A two-helix minibinder on a LuxR-related regulator

The surface that the binder covers is a sheet of largely nonpolar strands, bordered by helices and by loops that carry a few charges. It belongs to a LuxR C-terminal-related transcriptional regulator from Actinomycetes, and the sequence shown may be one domain of that protein. The binder is a 71-residue chain that lays two helices across it.

Target sequence: MLEHTGLSRLRVGWEAEDGQLVVSVRDDGDGALFPQALAEYRLRERLAALGGGFTVEAVPGWGTSVTARFPLVLPPAPRPDVLRGLSDRELDVLTELARGRSNRDITARLHITEHTVKFHVANILSKLGVRSRGEAAAAARTAQL

Starting binder: SSALIAAFIGAVISGVVDALMEYYRRRREEEEDRDRREREREDRRRRERVRDIASVIRDLLEEFARARLAQ

This is the structural model for those sequences.
Amino acid sequence: MLEHTGLSRLRVGWEAEDGQLVVSVRDDGDGALFPQALAEYRLRERLAALGGGFTVEAVPGWGTSVTARFPLVLPPAPRPDVLRGLSDRELDVLTELARGRSNRDITARLHITEHTVKFHVANILSKLGVRSRGEAAAAARTAQL
Amino acid sequence: SSALIAAFIGAVISGVVDALMEYYRRRREEEEDRDRREREREDRRRRERVRDIASVIRDLLEEFARARLAQ
Repeated sequence: MLEHTGLSRLRVGWEAEDGQLVVSVRDDGDGALFPQALAEYRLRERLAALGGGFTVEAVPGWGTSVTARFPLVLPPAPRPDVLRGLSDRELDVLTELARGRSNRDITARLHITEHTVKFHVANILSKLGVRSRGEAAAAARTAQL
Repeated sequence: SSALIAAFIGAVISGVVDALMEYYRRRREEEEDRDRREREREDRRRRERVRDIASVIRDLLEEFARARLAQ
């Protein structure tokens, strides 16, 4: 017997509420599907740059579900005196965050260790008064870095 | 089938953009006492964010659809 030709449907839902957009994508396939882009770094990094994230659930026999979350409340642009208080390295790292790059990409571009990148990110969050790298990235984009 | 997938993704993106625009419209009405220049800067940032979110969602949906077709 040849394989079944009927593929499962994609269902997409979204809701903008409570300062957050939640997007859900689900197929009702066999659950073995795992989109390569979801396993790859780039979409996860781009979501993180917007202050968000996503989770993937792939359950054999029940399909694959992705839930993505995006904060809708933007931090204000950092004041110029706050930006001047960043070290040259911190500003370099912040610029890369604004472009949606991962810690691993930043290590490669700036020729520093991932541990050093994490250290700079923590200092940037403290100096900007934000809670997450996504908020820092959004603030930097507002400042057009 | 490619055209149908593109149309589906376009409809989802349009719906998401509409929901985001309505969310920010309601918040702007709640902030109507703010300085006009500050509101215009905030509106520009919100539009840029809507564009960026839509771009990420489009790429996510395209990859999900592509992976499904490979199955």

All structures and outcomes here are computed, and none is measured. In the starting model, the binder's first helix lies over target V12, W14, L21 and L72. Its second runs from target L74 and L50, across F70, V23 and V25, to the loop around D27. Each step mutates the parent, meaning the best design so far, and is compared with it. Mutated positions always belong to the binder.

1. L to E at position 4 and R to H at position 49 give a design that is superior by the score. Position 4, in the first helix, has no lasting contact with the target in either form. In the second helix, R49 lies against target L50 and L74 and hydrogen-bonds to the backbone of L50 and P71. H49 keeps both packing partners and the bond to P71. A compact ring may suit this partly nonpolar site better than a long charged chain, but the share of each mutation is unknown. Both are carried forward.

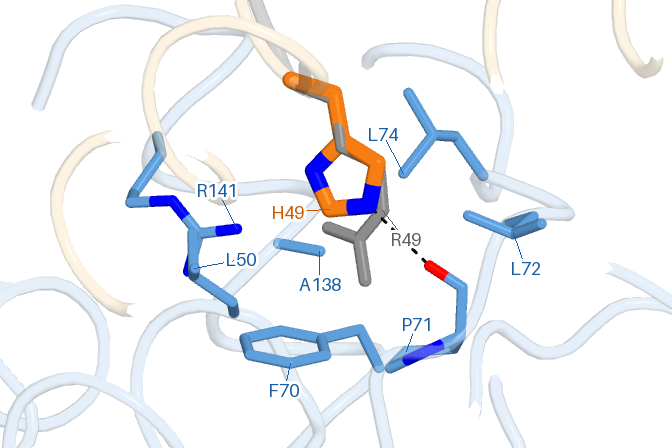
R to H at position 49 near target L50, P71 and L74, with the old side chain gray, the new one orange and target residues blue. Here and below, any dashes link polar atoms that lie close in one sampled model; the text goes by what most predictions agree on, which may be fewer bonds.

2. With R to H at position 46 and F to R at position 64, the design is far inferior by the score. Binder R46 only grazes target L74, whereas F64, late in the second helix, nestles among target L10, V25, D27, F34, T64 and V66. The variant has no reliably predicted placement on the target. A charge forced into that mostly nonpolar pocket is a likely cause, although position 46 may contribute. The parent stays.

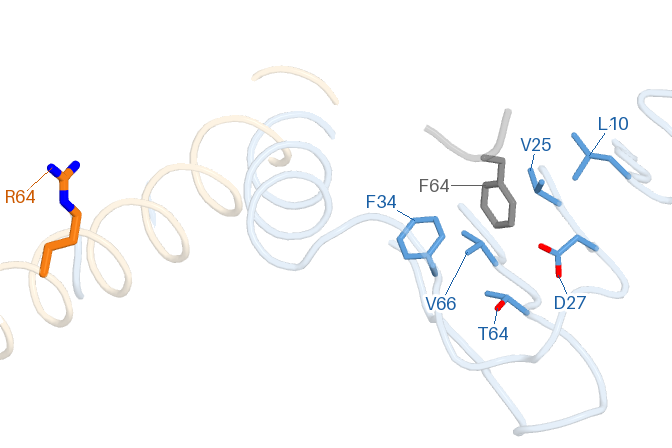
F to R at position 64, overlaid on the parent's pose, among target L10, V25, D27, F34, T64 and V66.

3. D to T at position 52 leaves the score essentially unchanged. Both side chains rest against target L50 from the second helix. That contact seems to need no negative charge, and a small neutral group serves equally well. The parent keeps D52.

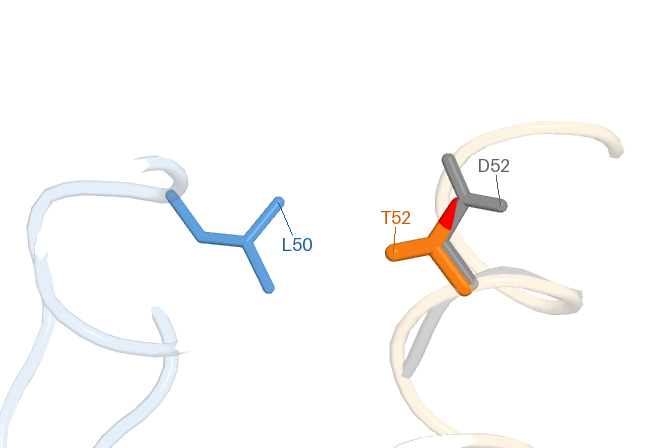
D to T at position 52 beside target L50, with the parent overlaid on the variant's pose.

4. Shortening I to V at position 53 makes the design inferior by the score. Valine still meets target F70, as isoleucine does, and binder L60 gains a contact with target L43. However, binder H49 loses target L50 and binder Y23 loses target A16. The shape of isoleucine may help seat both helices, so that removing one carbon has effects some distance away. I53 remains.

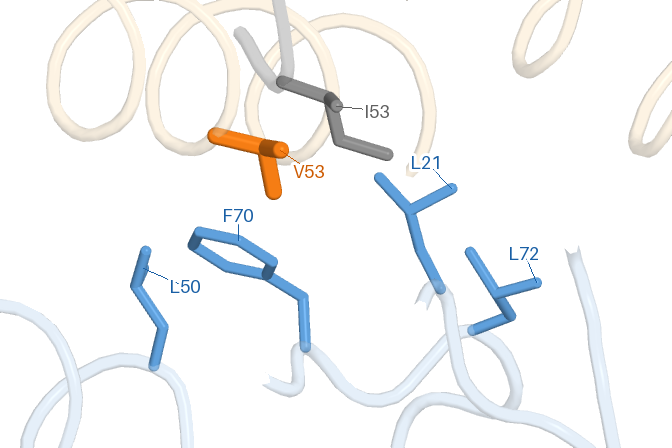
I to V at position 53, with target L21, L50, F70 and L72.

5. V to I at position 12 scores about level with the parent. In the first helix, valine touches target H4, V12 and W14, and isoleucine keeps the latter two. Either branched hydrocarbon appears adequate to cover this patch of sheet, and the mutation is not adopted.

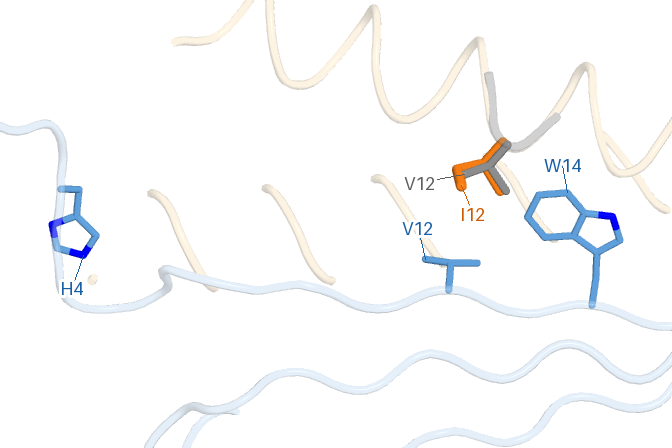
V to I at position 12, with target H4, V12 and W14.

6. The same exchange, V to I at position 56, also makes little difference to the score. This second-helix valine packs against target R46, L47 and F70, and isoleucine reaches L50 as well. There is evidently room for another carbon, but the added contact brings no clear predicted benefit. The parent is unchanged.

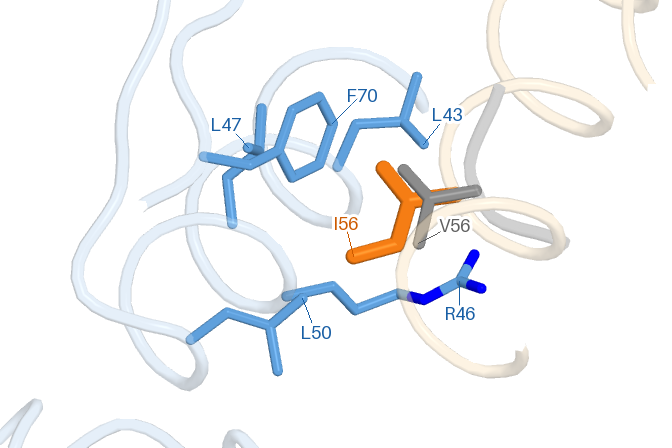
V to I at position 56, with target R46, L47, L50 and F70.

7. E to A at position 63 proves superior by the score. The glutamate lies against target P35 and A39, neither of which can balance its charge. Alanine instead meets target A37 and Y41. Nearby, binder D59 and E62 also gain contact with Y41, and L60 exchanges target F34 for L43, while binder V56 loses target L47. A small, helix-favoring side chain plausibly lets this stretch settle against the tyrosine and spares the cost of partly burying a carboxylate. A63 joins the parent.

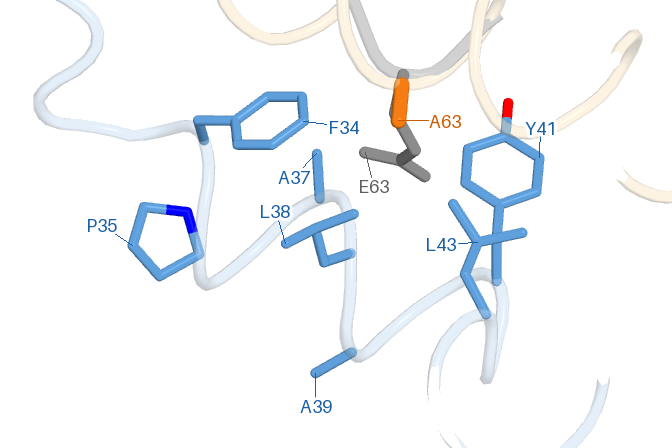
E to A at position 63, with target P35, A37, A39 and Y41.

8. Combining I to T at position 5 with R to V at position 46 yields a design inferior by the score. I5, near the start of the first helix, touches target L7, and the smaller, more polar threonine holds no regular contact. Position 46 only brushes target L74 with either side chain. The lost nonpolar contact could matter, as could valine's weaker preference for a helix, and this step cannot separate them. Neither mutation is kept.

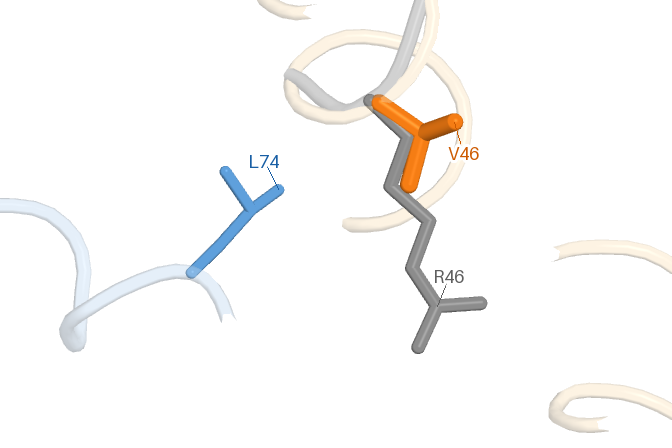
R to V at position 46 near target L74, with the parent overlaid on the variant's pose.

9. D to S at position 18 together with R to E at position 66 is comparable to the parent by the score. Position 18, in the first helix, stays clear of the target. R66, near the end of the second, forms a salt bridge with target E40 and leans on Y41. E66 puts like charges close together, but it keeps the Y41 packing and adds a hydrogen bond to that residue, which may compensate. Binder A63 also takes over a contact with target F34 from binder A67. The parent stands.

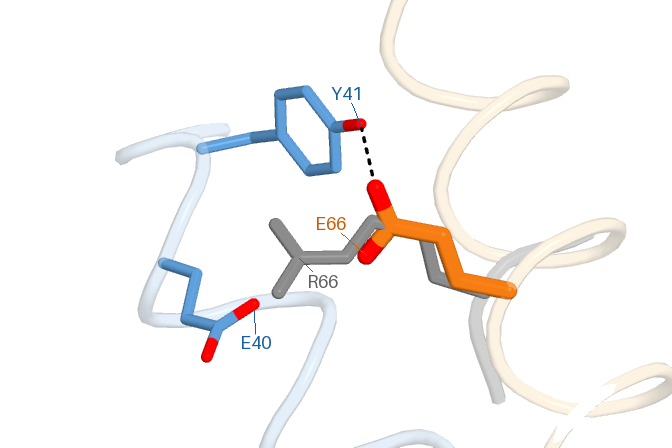
R to E at position 66, with target E40 and Y41.

10. The pairing of D to E at position 52 and I to L at position 53 is inferior by the score. Locally little changes: either acid touches target L50 and forms a salt bridge with target R141, and leucine meets target F70 as isoleucine does. Binder V56 and L60 gain some packing, but L60 loses target V25, and H49 loses target L50, as in step 4. That repetition suggests a shape preference for isoleucine at 53, although the longer acid may share the blame. Both mutations are dropped.

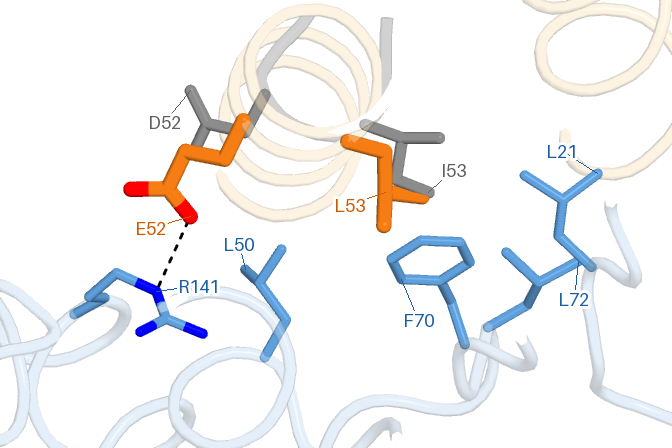
D to E at position 52 and I to L at position 53, with target L50, F70 and R141.

11. Y to K at position 23 and E to P at position 62 produce a far inferior score. In the parent, Y23 of the first helix packs against target A16 and L72 and hydrogen-bonds to the backbone of G19, while E62 touches target Y41. The variant cannot be positioned with confidence. Lysine lacks the broad aromatic face, and proline, with no backbone amide hydrogen, tends to break a helix. Either could account for the result, and the parent is retained.

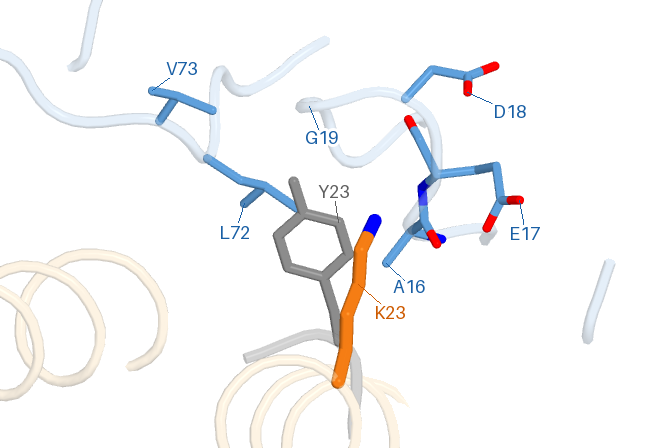
Y to K at position 23, overlaid on the parent's pose, with target A16, G19 and L72.

12. Made alone, R to E at position 66 has no appreciable effect on the score. Again the salt bridge to target E40 gives way to neighboring like charges, and a hydrogen bond joins the packing against target Y41. Without the mutation at position 18, the reading is clearer: this salt bridge is dispensable in the model, perhaps because water screens charges at the rim of an interface. R66 stays.

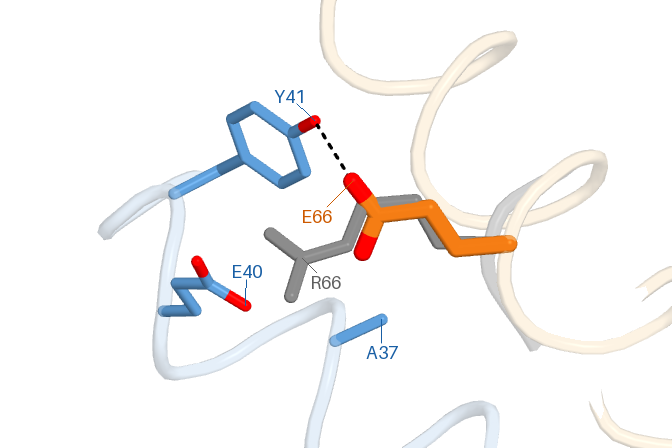
R to E at position 66, with target A37, E40 and Y41.

13. After I to K at position 57 and E to D at position 62, the design is inferior by the score, and by a wide margin. I57 sits on target V23 and F70, in the nonpolar middle of the site, and E62 lies against target Y41. No dependable binding arrangement is predicted for the variant. Burying a lysine is the more probable cause, since shortening an acid is a milder change, but the two are not tested apart. Neither goes forward.

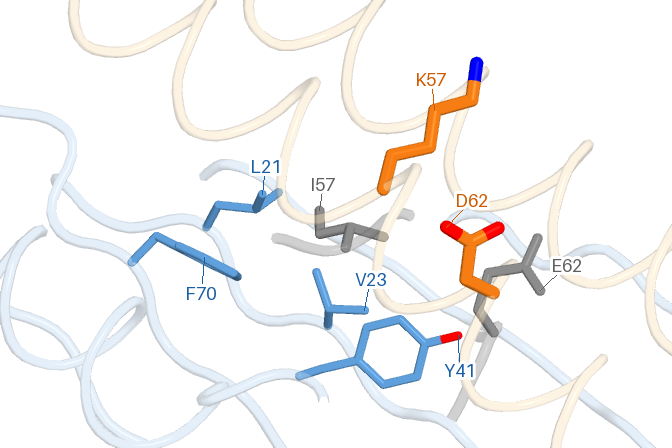
I to K at position 57 and E to D at position 62, overlaid on the parent's pose, with target V23, Y41 and F70.

14. Two first-helix mutations, F to L at position 8 and Y to T at position 24, leave the design far inferior by the score. F8 covers target L7, L10 and V12, whereas leucine gives up V12 and picks up T5 and G6. Y24 packs against target L72 and hydrogen-bonds to its backbone, and the short threonine does neither. Binder Y23 also loses target A16, though L60 gains target F34. The rings appear to hold down the two ends of this helix, but their separate worth is unresolved. The parent keeps both.

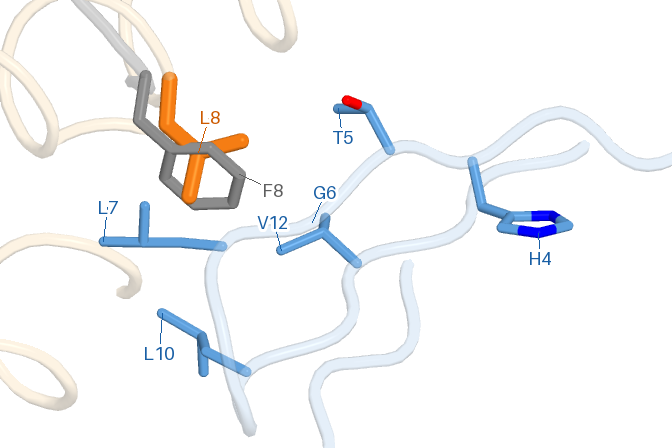
F to L at position 8, with target T5, G6, L7, L10 and V12.

15. F to M at position 64 roughly matches the parent by the score. Methionine preserves the contacts with target V25, D27, F34 and V66 and lets go of L10 and T64, with some reshuffling at binder L60 and A67. Set beside step 2, this suggests that the pocket needs nonpolar bulk, which a flexible chain can supply about as well as a ring. F64 is retained.

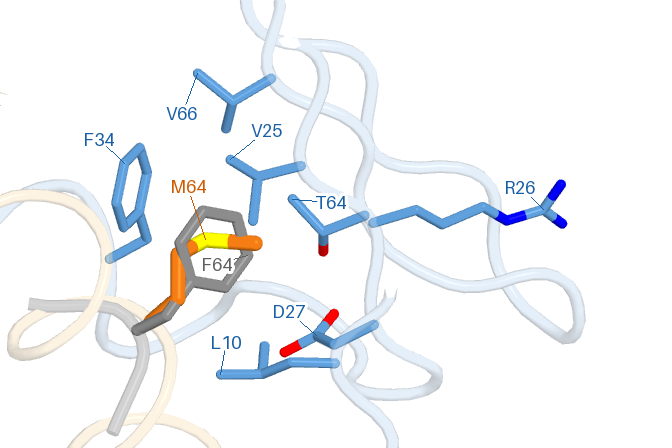
F to M at position 64, with target L10, V25, D27, F34, T64 and V66.

16. On its own, R to V at position 46 is inferior by the score. The arginine's faint contact with target L74 disappears, as does the contact of binder A67 with target F34. These small changes hardly explain the result. Valine may weaken the second helix, or the arginine may interact usefully with acidic neighbors in the binder. This mutation could thus account for step 8 without any cost from position 5. It is discarded.

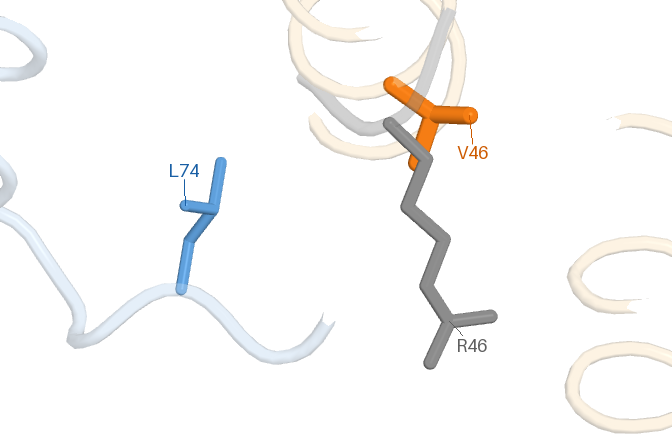
R to V at position 46, with target L74.

17. E to L at position 42 and E to A at position 48 make the design superior by the score. Neither second-helix position has a persistent contact with the target, before or after. The gain at the interface is a hydrogen bond from binder R45, which lies between them, to target T142. Leucine and alanine both favor helices and may steady this highly charged segment, though the effect cannot be assigned to either. Both enter the parent.

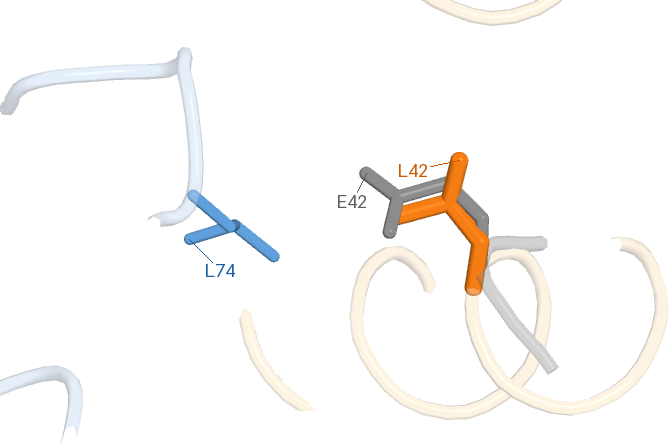
E to L at position 42, with target L74.

18. V to G at position 16 gives an inferior score. Valine rests on the ring of target W14, which glycine scarcely reaches, and binder L20 also loses target L72. New contacts from binder I53 to target L21, I57 to W14 and Q71 to D30 do not make up the difference. Glycine probably both leaves a gap over the tryptophan and loosens the first helix. V16 is kept.

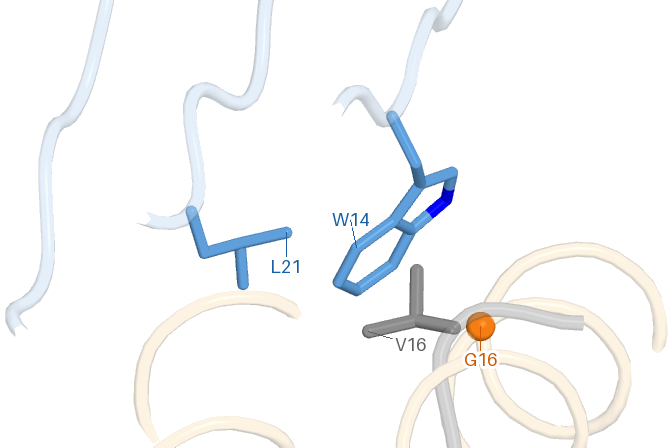
V to G at position 16, with target W14 and L21.

19. R to Q at position 68 is neither superior nor inferior by the score. At the end of the second helix, arginine forms salt bridges with target D27 and D28 but also sits near the like charge of target R9. Glutamine gives up all of these and touches target S8, while binder A67 gains target L33. Lost attraction and relieved repulsion may roughly cancel. The parent keeps R68.

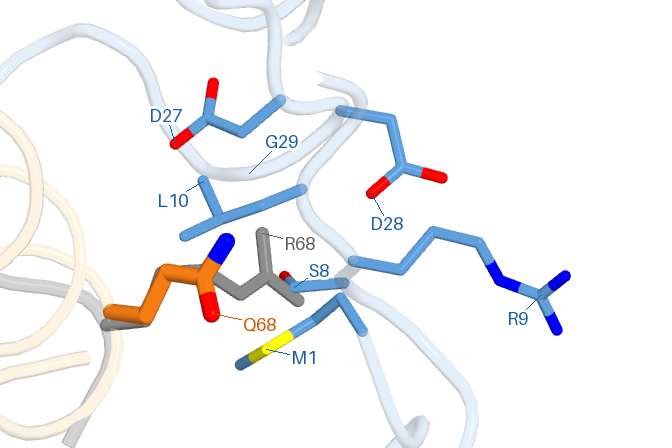
R to Q at position 68, with target S8, R9, D27 and D28.

The best design overall is the one from step 17. It carries L to E at position 4, E to L at position 42, E to A at position 48, R to H at position 49 and E to A at position 63. It is far superior to the starting binder by the score, and its interface is predicted with confidence.

Final binder: SSAEIAAFIGAVISGVVDALMEYYRRRREEEEDRDRRERERLDRRRRAHVRDIASVIRDLLEAFARARLAQ

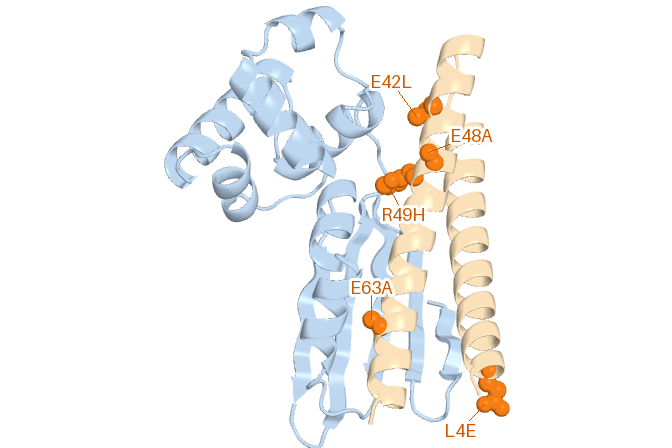
The whole final complex, with the target pale blue, the binder pale orange and the side chains that differ from the start as orange spheres.

Against this target, the predictions favor a continuous nonpolar face on both helices. On the first, they favor valine or isoleucine at 12 and a side chain at 16 that covers target W14. Aromatic residues at 8, 23 and 24 are also favored, although these are tested only in paired mutations. On the second, they favor isoleucine at 53 and 57 over target F70 and V23, valine or isoleucine at 56, and phenylalanine or methionine at 64, in the pocket around target V25, F34 and V66. Binder L20, L60 and L61 complete the modelled core but are not varied.

Around that core, the predictions favor alanine at 63 beside target Y41 and arginine at 46. They also favor two pairs whose members cannot be credited separately: H49 with E4, and L42 with A48. The charges at 52, 66 and 68 can each be changed at little predicted cost. The features to avoid are glycine at 16, valine at 46 or 53 and, on the evidence of paired mutations, proline in the second helix and positive charges in place of the nonpolar anchors at 23, 57 and 64.